User: Which surface of the target does the binder cover? The target is an RCK N-terminal domain-containing protein from an unclassified Halothiobacillus.

Target sequence: MRDVAKQRAFAVLYLSNEINDAVTLRSQLRNHGFAANVLHATSFEEALTQAGKNTLDVVLVDFGSHSGSVLDTMLEDNHRPVFDRLPKLVIADVDDDDQVLPLYELGATAVVMIRD

Starting binder, 63 residues: MISYEPVIAFLEAARQLREAYQAGEPPPEIEREERRLEEKLAEFGMEEYVDEILREFAERRAQ

The predicted pose of the binder on its target:
Amino acid sequence: MRDVAKQRAFAVLYLSNEINDAVTLRSQLRNHGFAANVLHATSFEEALTQAGKNTLDVVLVDFGSHSGSVLDTMLEDNHRPVFDRLPKLVIADVDDDDQVLPLYELGATAVVMIRD
Amino acid sequence: MISYEPVIAFLEAARQLREAYQAGEPPPEIEREERRLEEKLAEFGMEEYVDEILREFAERRAQ
């Protein structure tokens, strides 16, 4: 408890086009006792704004069929300094190698499913 | 049903790694922590992708 008070808040940039996704994640984090600052972005431009204002620890990407395009945009030269050092977790709708392997090639640290 | 359990497990692993790096732990201790966290991720039943995730994570660290 005391050590938590000394730590910089763990910051997660949640890039998702659904407004309620961050509310659901925050609720489940709270139920697990995991203290985190969830910064929600519904567009890549908003994600850049949040990354400029905050020290981030993890990026969480959930843009459905567009998640690969989001990762590809993060690899552009002007965006690499912001995102290259951050672990990237991608939420995928299917557990299919043809859809998942390209995400790893684009820099995903892990690919998980949350909907079943 | 929407369950963020795999996400939360990943975030817990990332936080513990950040704490180890911030504490200035030497490379062998960092490697032990990474292996322990890889085992923790395996506990969430991502068997089809666990080895691939852990291998990619380890290869990324080696660079």

Reply: It covers a largely nonpolar patch of strands, including target V12, V58, L89 and I91, bordered by loops and the helix carrying L25 and H32. The binder meets it mainly through its first and third helices. All structures and binding outcomes here are computed, not measured.

User: The first round pairs S3E with F10Q. Binder S3 makes a backbone hydrogen bond with target I114, and binder F10 rests on target P87, L89, T109 and A110. True or false: this costs binding.

Reply: True, with a large predicted loss. No reliable bound arrangement emerges. Polar glutamine may suit that greasy patch poorly, but either swap could be responsible.

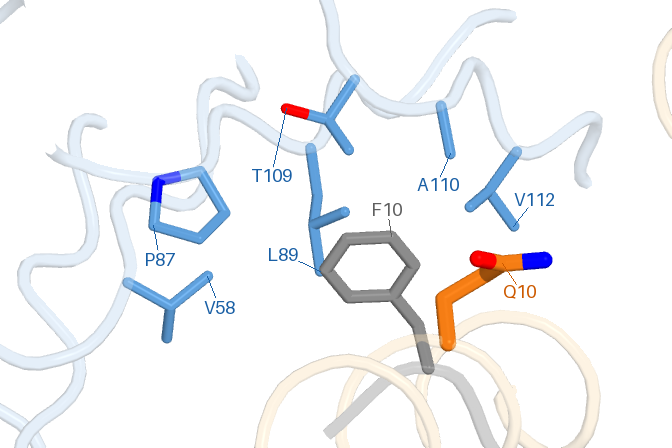
Binder swap F10Q near target P87, L89, T109 and A110, with the old side chain gray, the new one orange and target residues blue. The close-ups each come from a single predicted structure, whose polar contacts are dashed; the text counts only contacts that most of the models share.

User: Binder L11 nestles among target F10, V12, F34 and V58. Sort L11Y: stronger, weaker or no change?

Reply: Much weaker, by prediction. The binder's placement becomes uncertain, probably because tyrosine is too bulky and polar for this hydrophobic hollow.

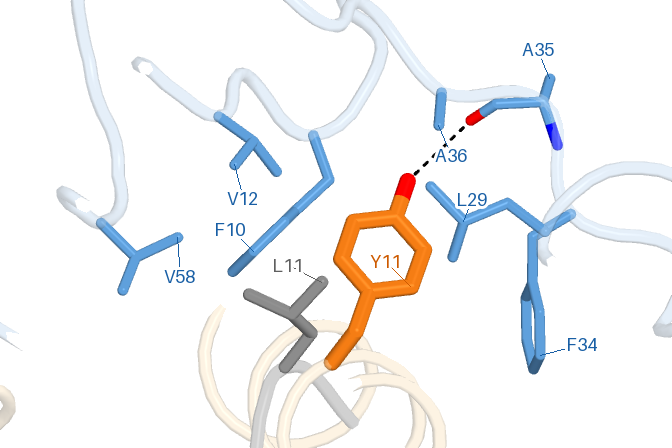
L11Y among target F10, V12, F34 and V58.

User: Binder P6 touches target V112. Estimate whether P6S improves, impairs or maintains binding.

Reply: It likely impairs it severely. The model settles on no trustworthy complex. Proline's rigid ring may help shape the start of the first helix.

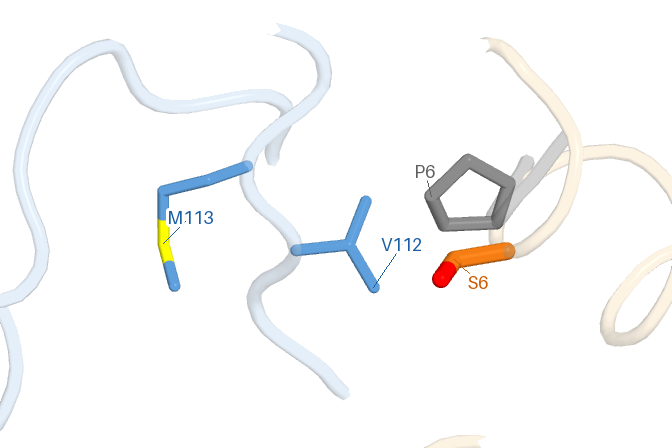
P6S beside target V112 and M113.

User: Binder Y4 lies against target T24, L25, Q28 and I114, and V7 against L60, L89 and I91. Would I regret ordering Y4W with V7I?

Reply: Not really; predicted binding is about unchanged, so the starting design remains the running best. W4 loses target I114, while I7 trades L60 for it. Binder Y49 gains a hydrogen bond to the target V111 backbone, but S3 loses its own to I114. These shifts may cancel.

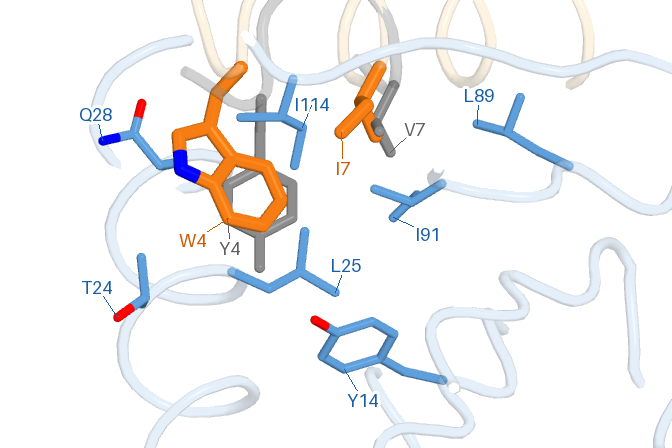
Y4W and V7I near target L25, Q28, L89, I91 and I114.

User: Binder I53 contacts target A110. Does I53L improve binding, or is it a liability?

Reply: It improves predicted binding and joins the running best. L53 now meets target P87 and T109, and binder E52 also reaches T109. Leucine's different branching probably seats the third helix better.

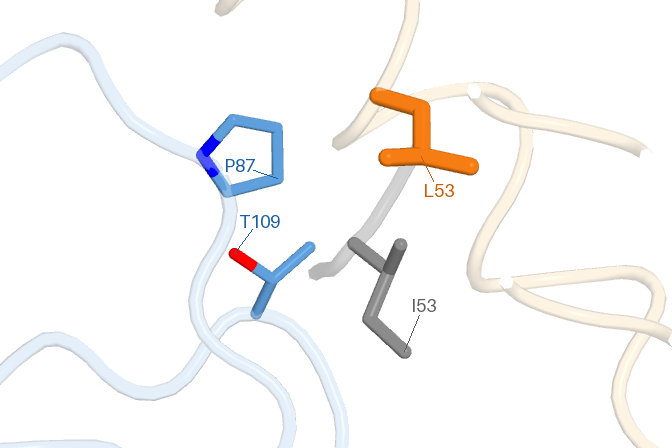
I53L near target P87 and T109, with the old binder overlaid on the new pose.

User: True or false: replacing that leucine, which sits on target P87 and T109, with L53F costs binding.

Reply: True, binding is predicted to drop, so leucine stays. F53 finds no lasting partner, and binder Y49, E52 and E59 lose contacts too. The ring may be too large for the helix to sit as before.

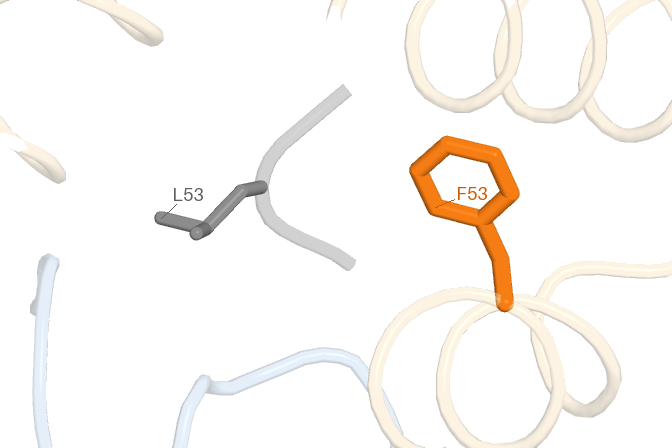
L53F with the old binder overlaid on the new pose and no target residue near enough to draw.

User: Binder M1 has a backbone hydrogen bond with target D116, and Y4 still touches T24, L25, Q28 and I114. Is M1S plus Y4W stronger, weaker or no change?

Reply: Stronger, as modelled, and both swaps carry forward. Those contacts all persist, and binder R60 gains a salt bridge with target D57. Tryptophan may cover its patch more fully, but it never appears as a lone swap, so the credit stays with the pair.

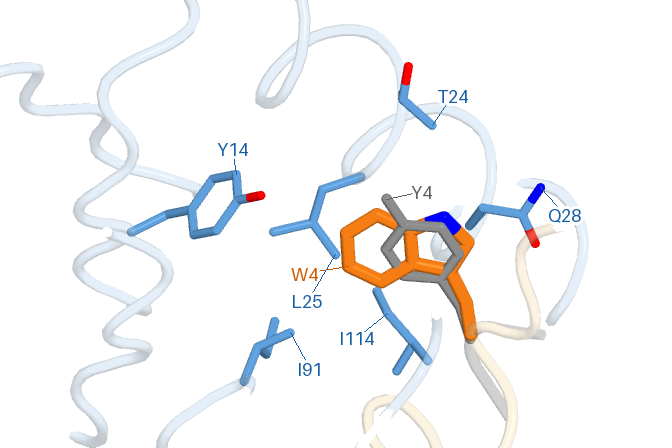
Y4W near target T24, L25, Q28 and I114.

User: Binder F10 now rests on target L89, T109 and A110. What is your estimate for F10Y?

Reply: It likely improves binding, giving a new running best. The ring keeps target L89 and A110 and adds a hydrogen bond to T109, while binder W4 reaches I91. Binder E56 loses its bond to T109, so tyrosine seems to take over that polar partner while preserving nonpolar contact.

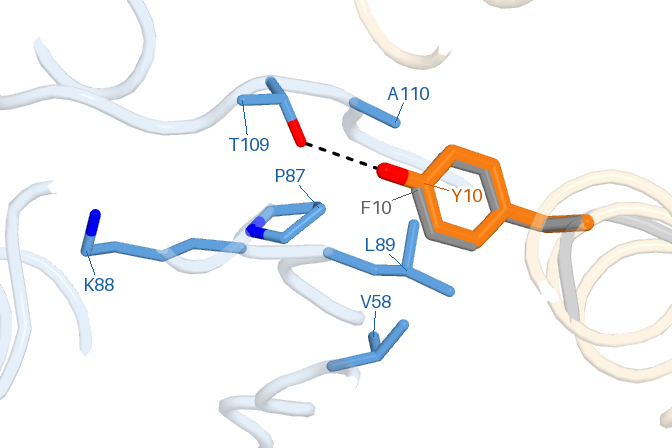
F10Y beside target L89, T109 and A110.

User: Binder Y10 holds those contacts, and E59 hydrogen-bonds through its backbone to target R85. Would I regret Y10L with E59R?

Reply: Not really; computed binding is about level, and neither swap is kept. L10 retains only target L89, while R59 keeps the R85 bond and adds one to the D84 backbone. That gain might offset the smaller side chain at position 10.

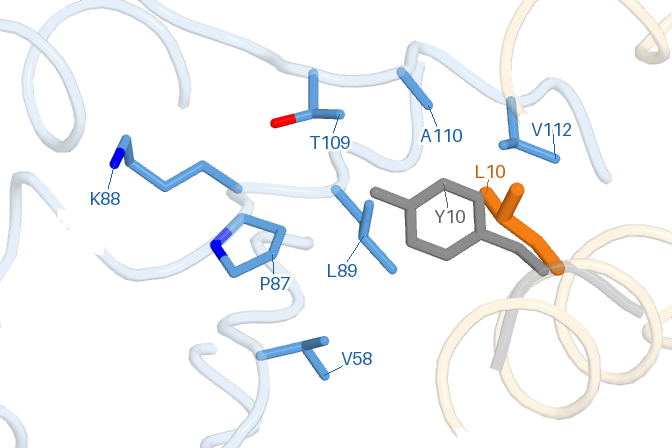
Y10L near target L89, T109 and A110.

User: Binder F57 leans on target P87. Is F57L an improvement or a liability?

Reply: It is a serious predicted liability. L57 makes no consistent contact, and binder R60 loses its salt bridge to target D57. Aromatic rings stack well against proline, and leucine probably falls short.

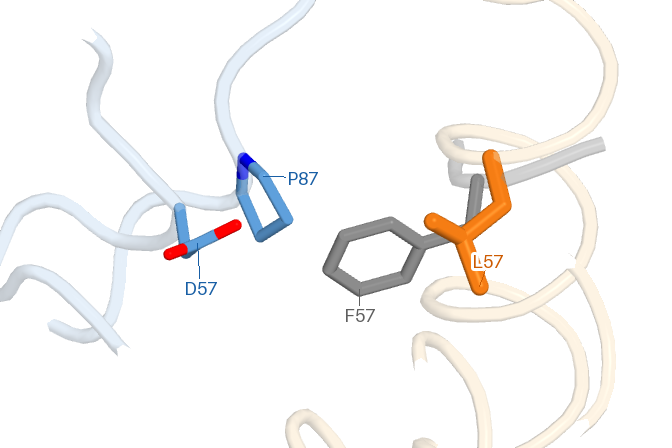
F57L near target D57 and P87.

User: Binder Q22 has no regular partner on the target. True or false: Q22E costs binding.

Reply: False; binding is predicted to hold about steady, and the running best stands. E22 forms a salt bridge with target R8, but a charge pair at the rim may barely repay the water it displaces.

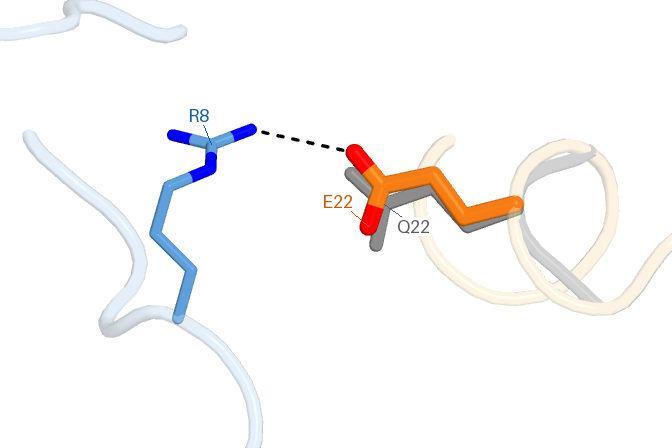
Q22E beside target R8.

User: Binder S3 still bonds to the target I114 backbone, and I8 touches Q28 and H32. Which bin suits S3L with I8H: stronger, weaker or unchanged?

Reply: Far weaker in the prediction. L3 touches target R115 and the backbone bond disappears, while H8 lies against L29, H32 and F34. Losing that bond or partly burying a polar ring could each hurt.

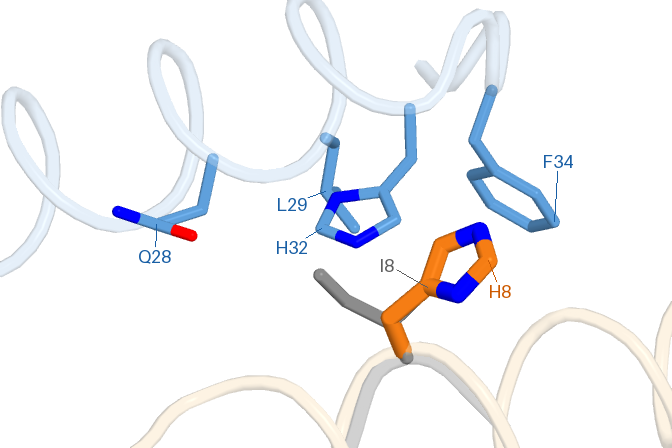
I8H among target Q28, L29, H32 and F34.

User: Binder R15 lies across target F10 and F34. Does R15P improve, impair or maintain binding?

Reply: It likely impairs it badly. P15 keeps only target F10, and binder L53 and F57 both lose P87. A proline in mid-helix probably distorts the backbone, with effects across the interface.

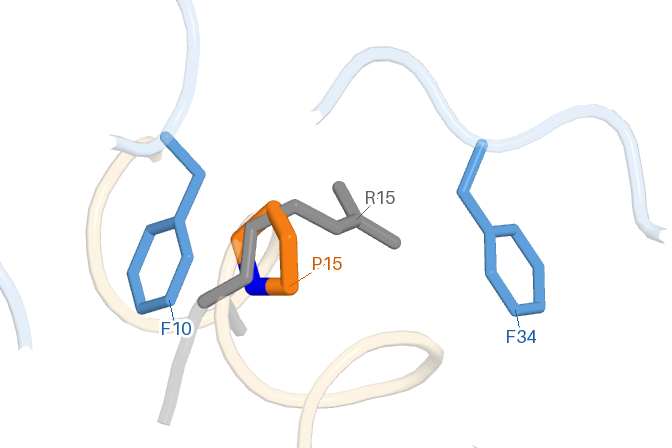
R15P beside target F10 and F34.

User: Binder E5 only grazes target H32. Would I regret ordering E5W?

Reply: Probably; predicted binding gets much worse. W5 does settle against target H32, so the contacts don't explain the loss.

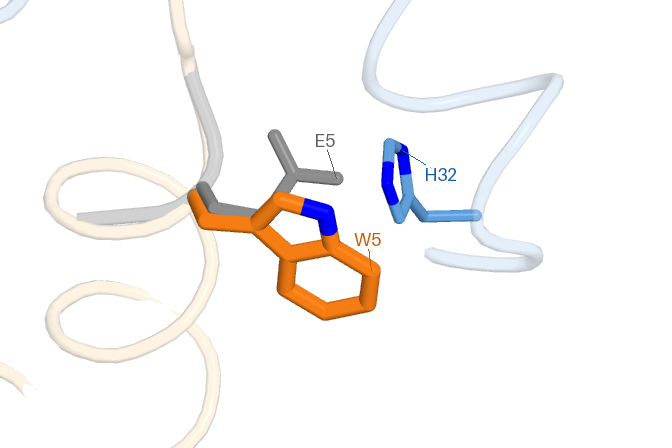
E5W beside target H32.

User: Binder E48 makes no sustained target contact, and R60 forms a salt bridge with target D57. Is E48P with R60A a help or a liability?

Reply: A major liability, as computed. P48 remains unengaged, A60 merely brushes target R85, and binder Y10 loses its hydrogen bond to T109. Both the missing salt bridge and a proline inside the third helix are plausible causes.

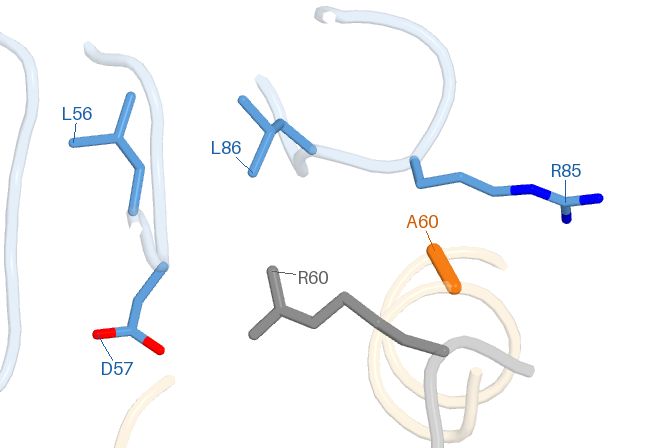
R60A near target D57 and R85.

User: Binder P6 now has no stable contact. Y49 touches target Y104 and A110 and hydrogen-bonds to Y104 and the V111 backbone. True or false: P6V with Y49I costs binding.

Reply: True, the predicted loss is large. V6 reaches target V112, but I49 only skims T109 and A110, and the binder S3 backbone bond goes. Isoleucine cannot replace tyrosine's hydrogen bonds, though losing proline may be damaging enough alone.

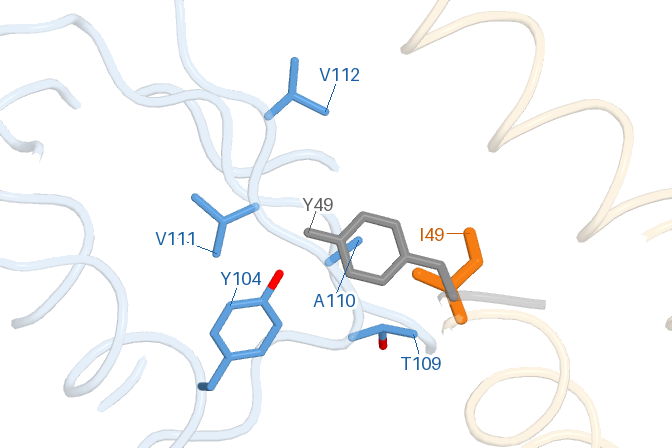
Y49I near target Y104, T109, A110 and V111.

User: With binder P6 still unengaged and E59 bonded to target R85, is P6I with E59Q stronger, weaker or no change?

Reply: Much weaker, the model predicts. I6 touches target V112, displacing binder M46 there, Q59 hardly meets R85, and the S3 backbone bond is lost again. The swaps are not separated, but every replacement of P6 accompanies a large loss, suggesting that proline's shape matters.

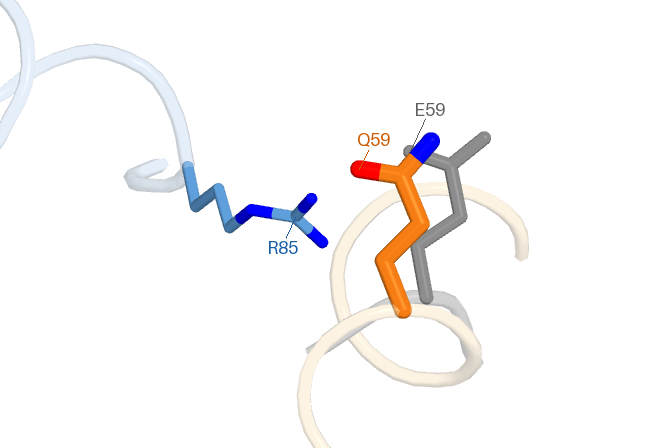
E59Q beside target R85.

User: Which design comes out best overall?

Reply: The one carrying M1S, Y4W, F10Y and I53L. It is predicted to bind far better than the start, with a confidently modelled interface.

Final binder: SISWEPVIAYLEAARQLREAYQAGEPPPEIEREERRLEEKLAEFGMEEYVDELLREFAERRAQ

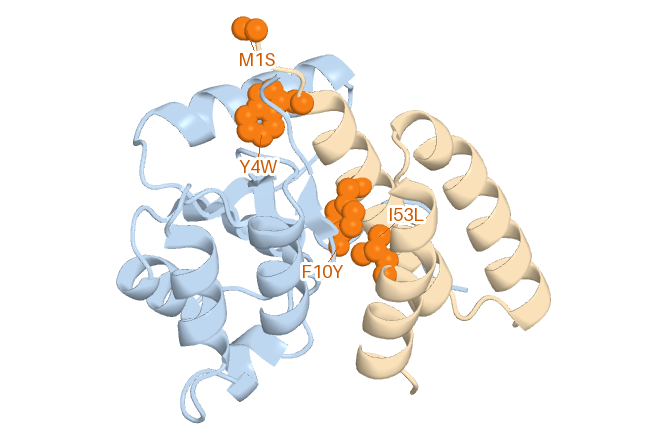
The whole final complex, with the target pale blue, the binder pale orange and the side chains that differ from the start as orange spheres.

User: What does this target want from a binder?

Reply: The predictions favor a hydrophobic first-helix face: an aromatic at binder position 4 by target L25, compact aliphatic residues at 7, 8 and 11, and tyrosine at 10, covering L89 while bonding to T109. Binder R15 lies over target F10 and F34, and R18 pairs with D57. Proline at 6 and the S3 backbone bond to target I114 appear worth preserving.

On the third helix, they favor binder Y49 bonding to target Y104 and V111, L53 and F57 against P87, and R60 near D57. They disfavor larger rings at binder positions 5, 11 and 53, a smaller side chain at 57, and new prolines within helices. An added contact alone does not ensure better predicted binding.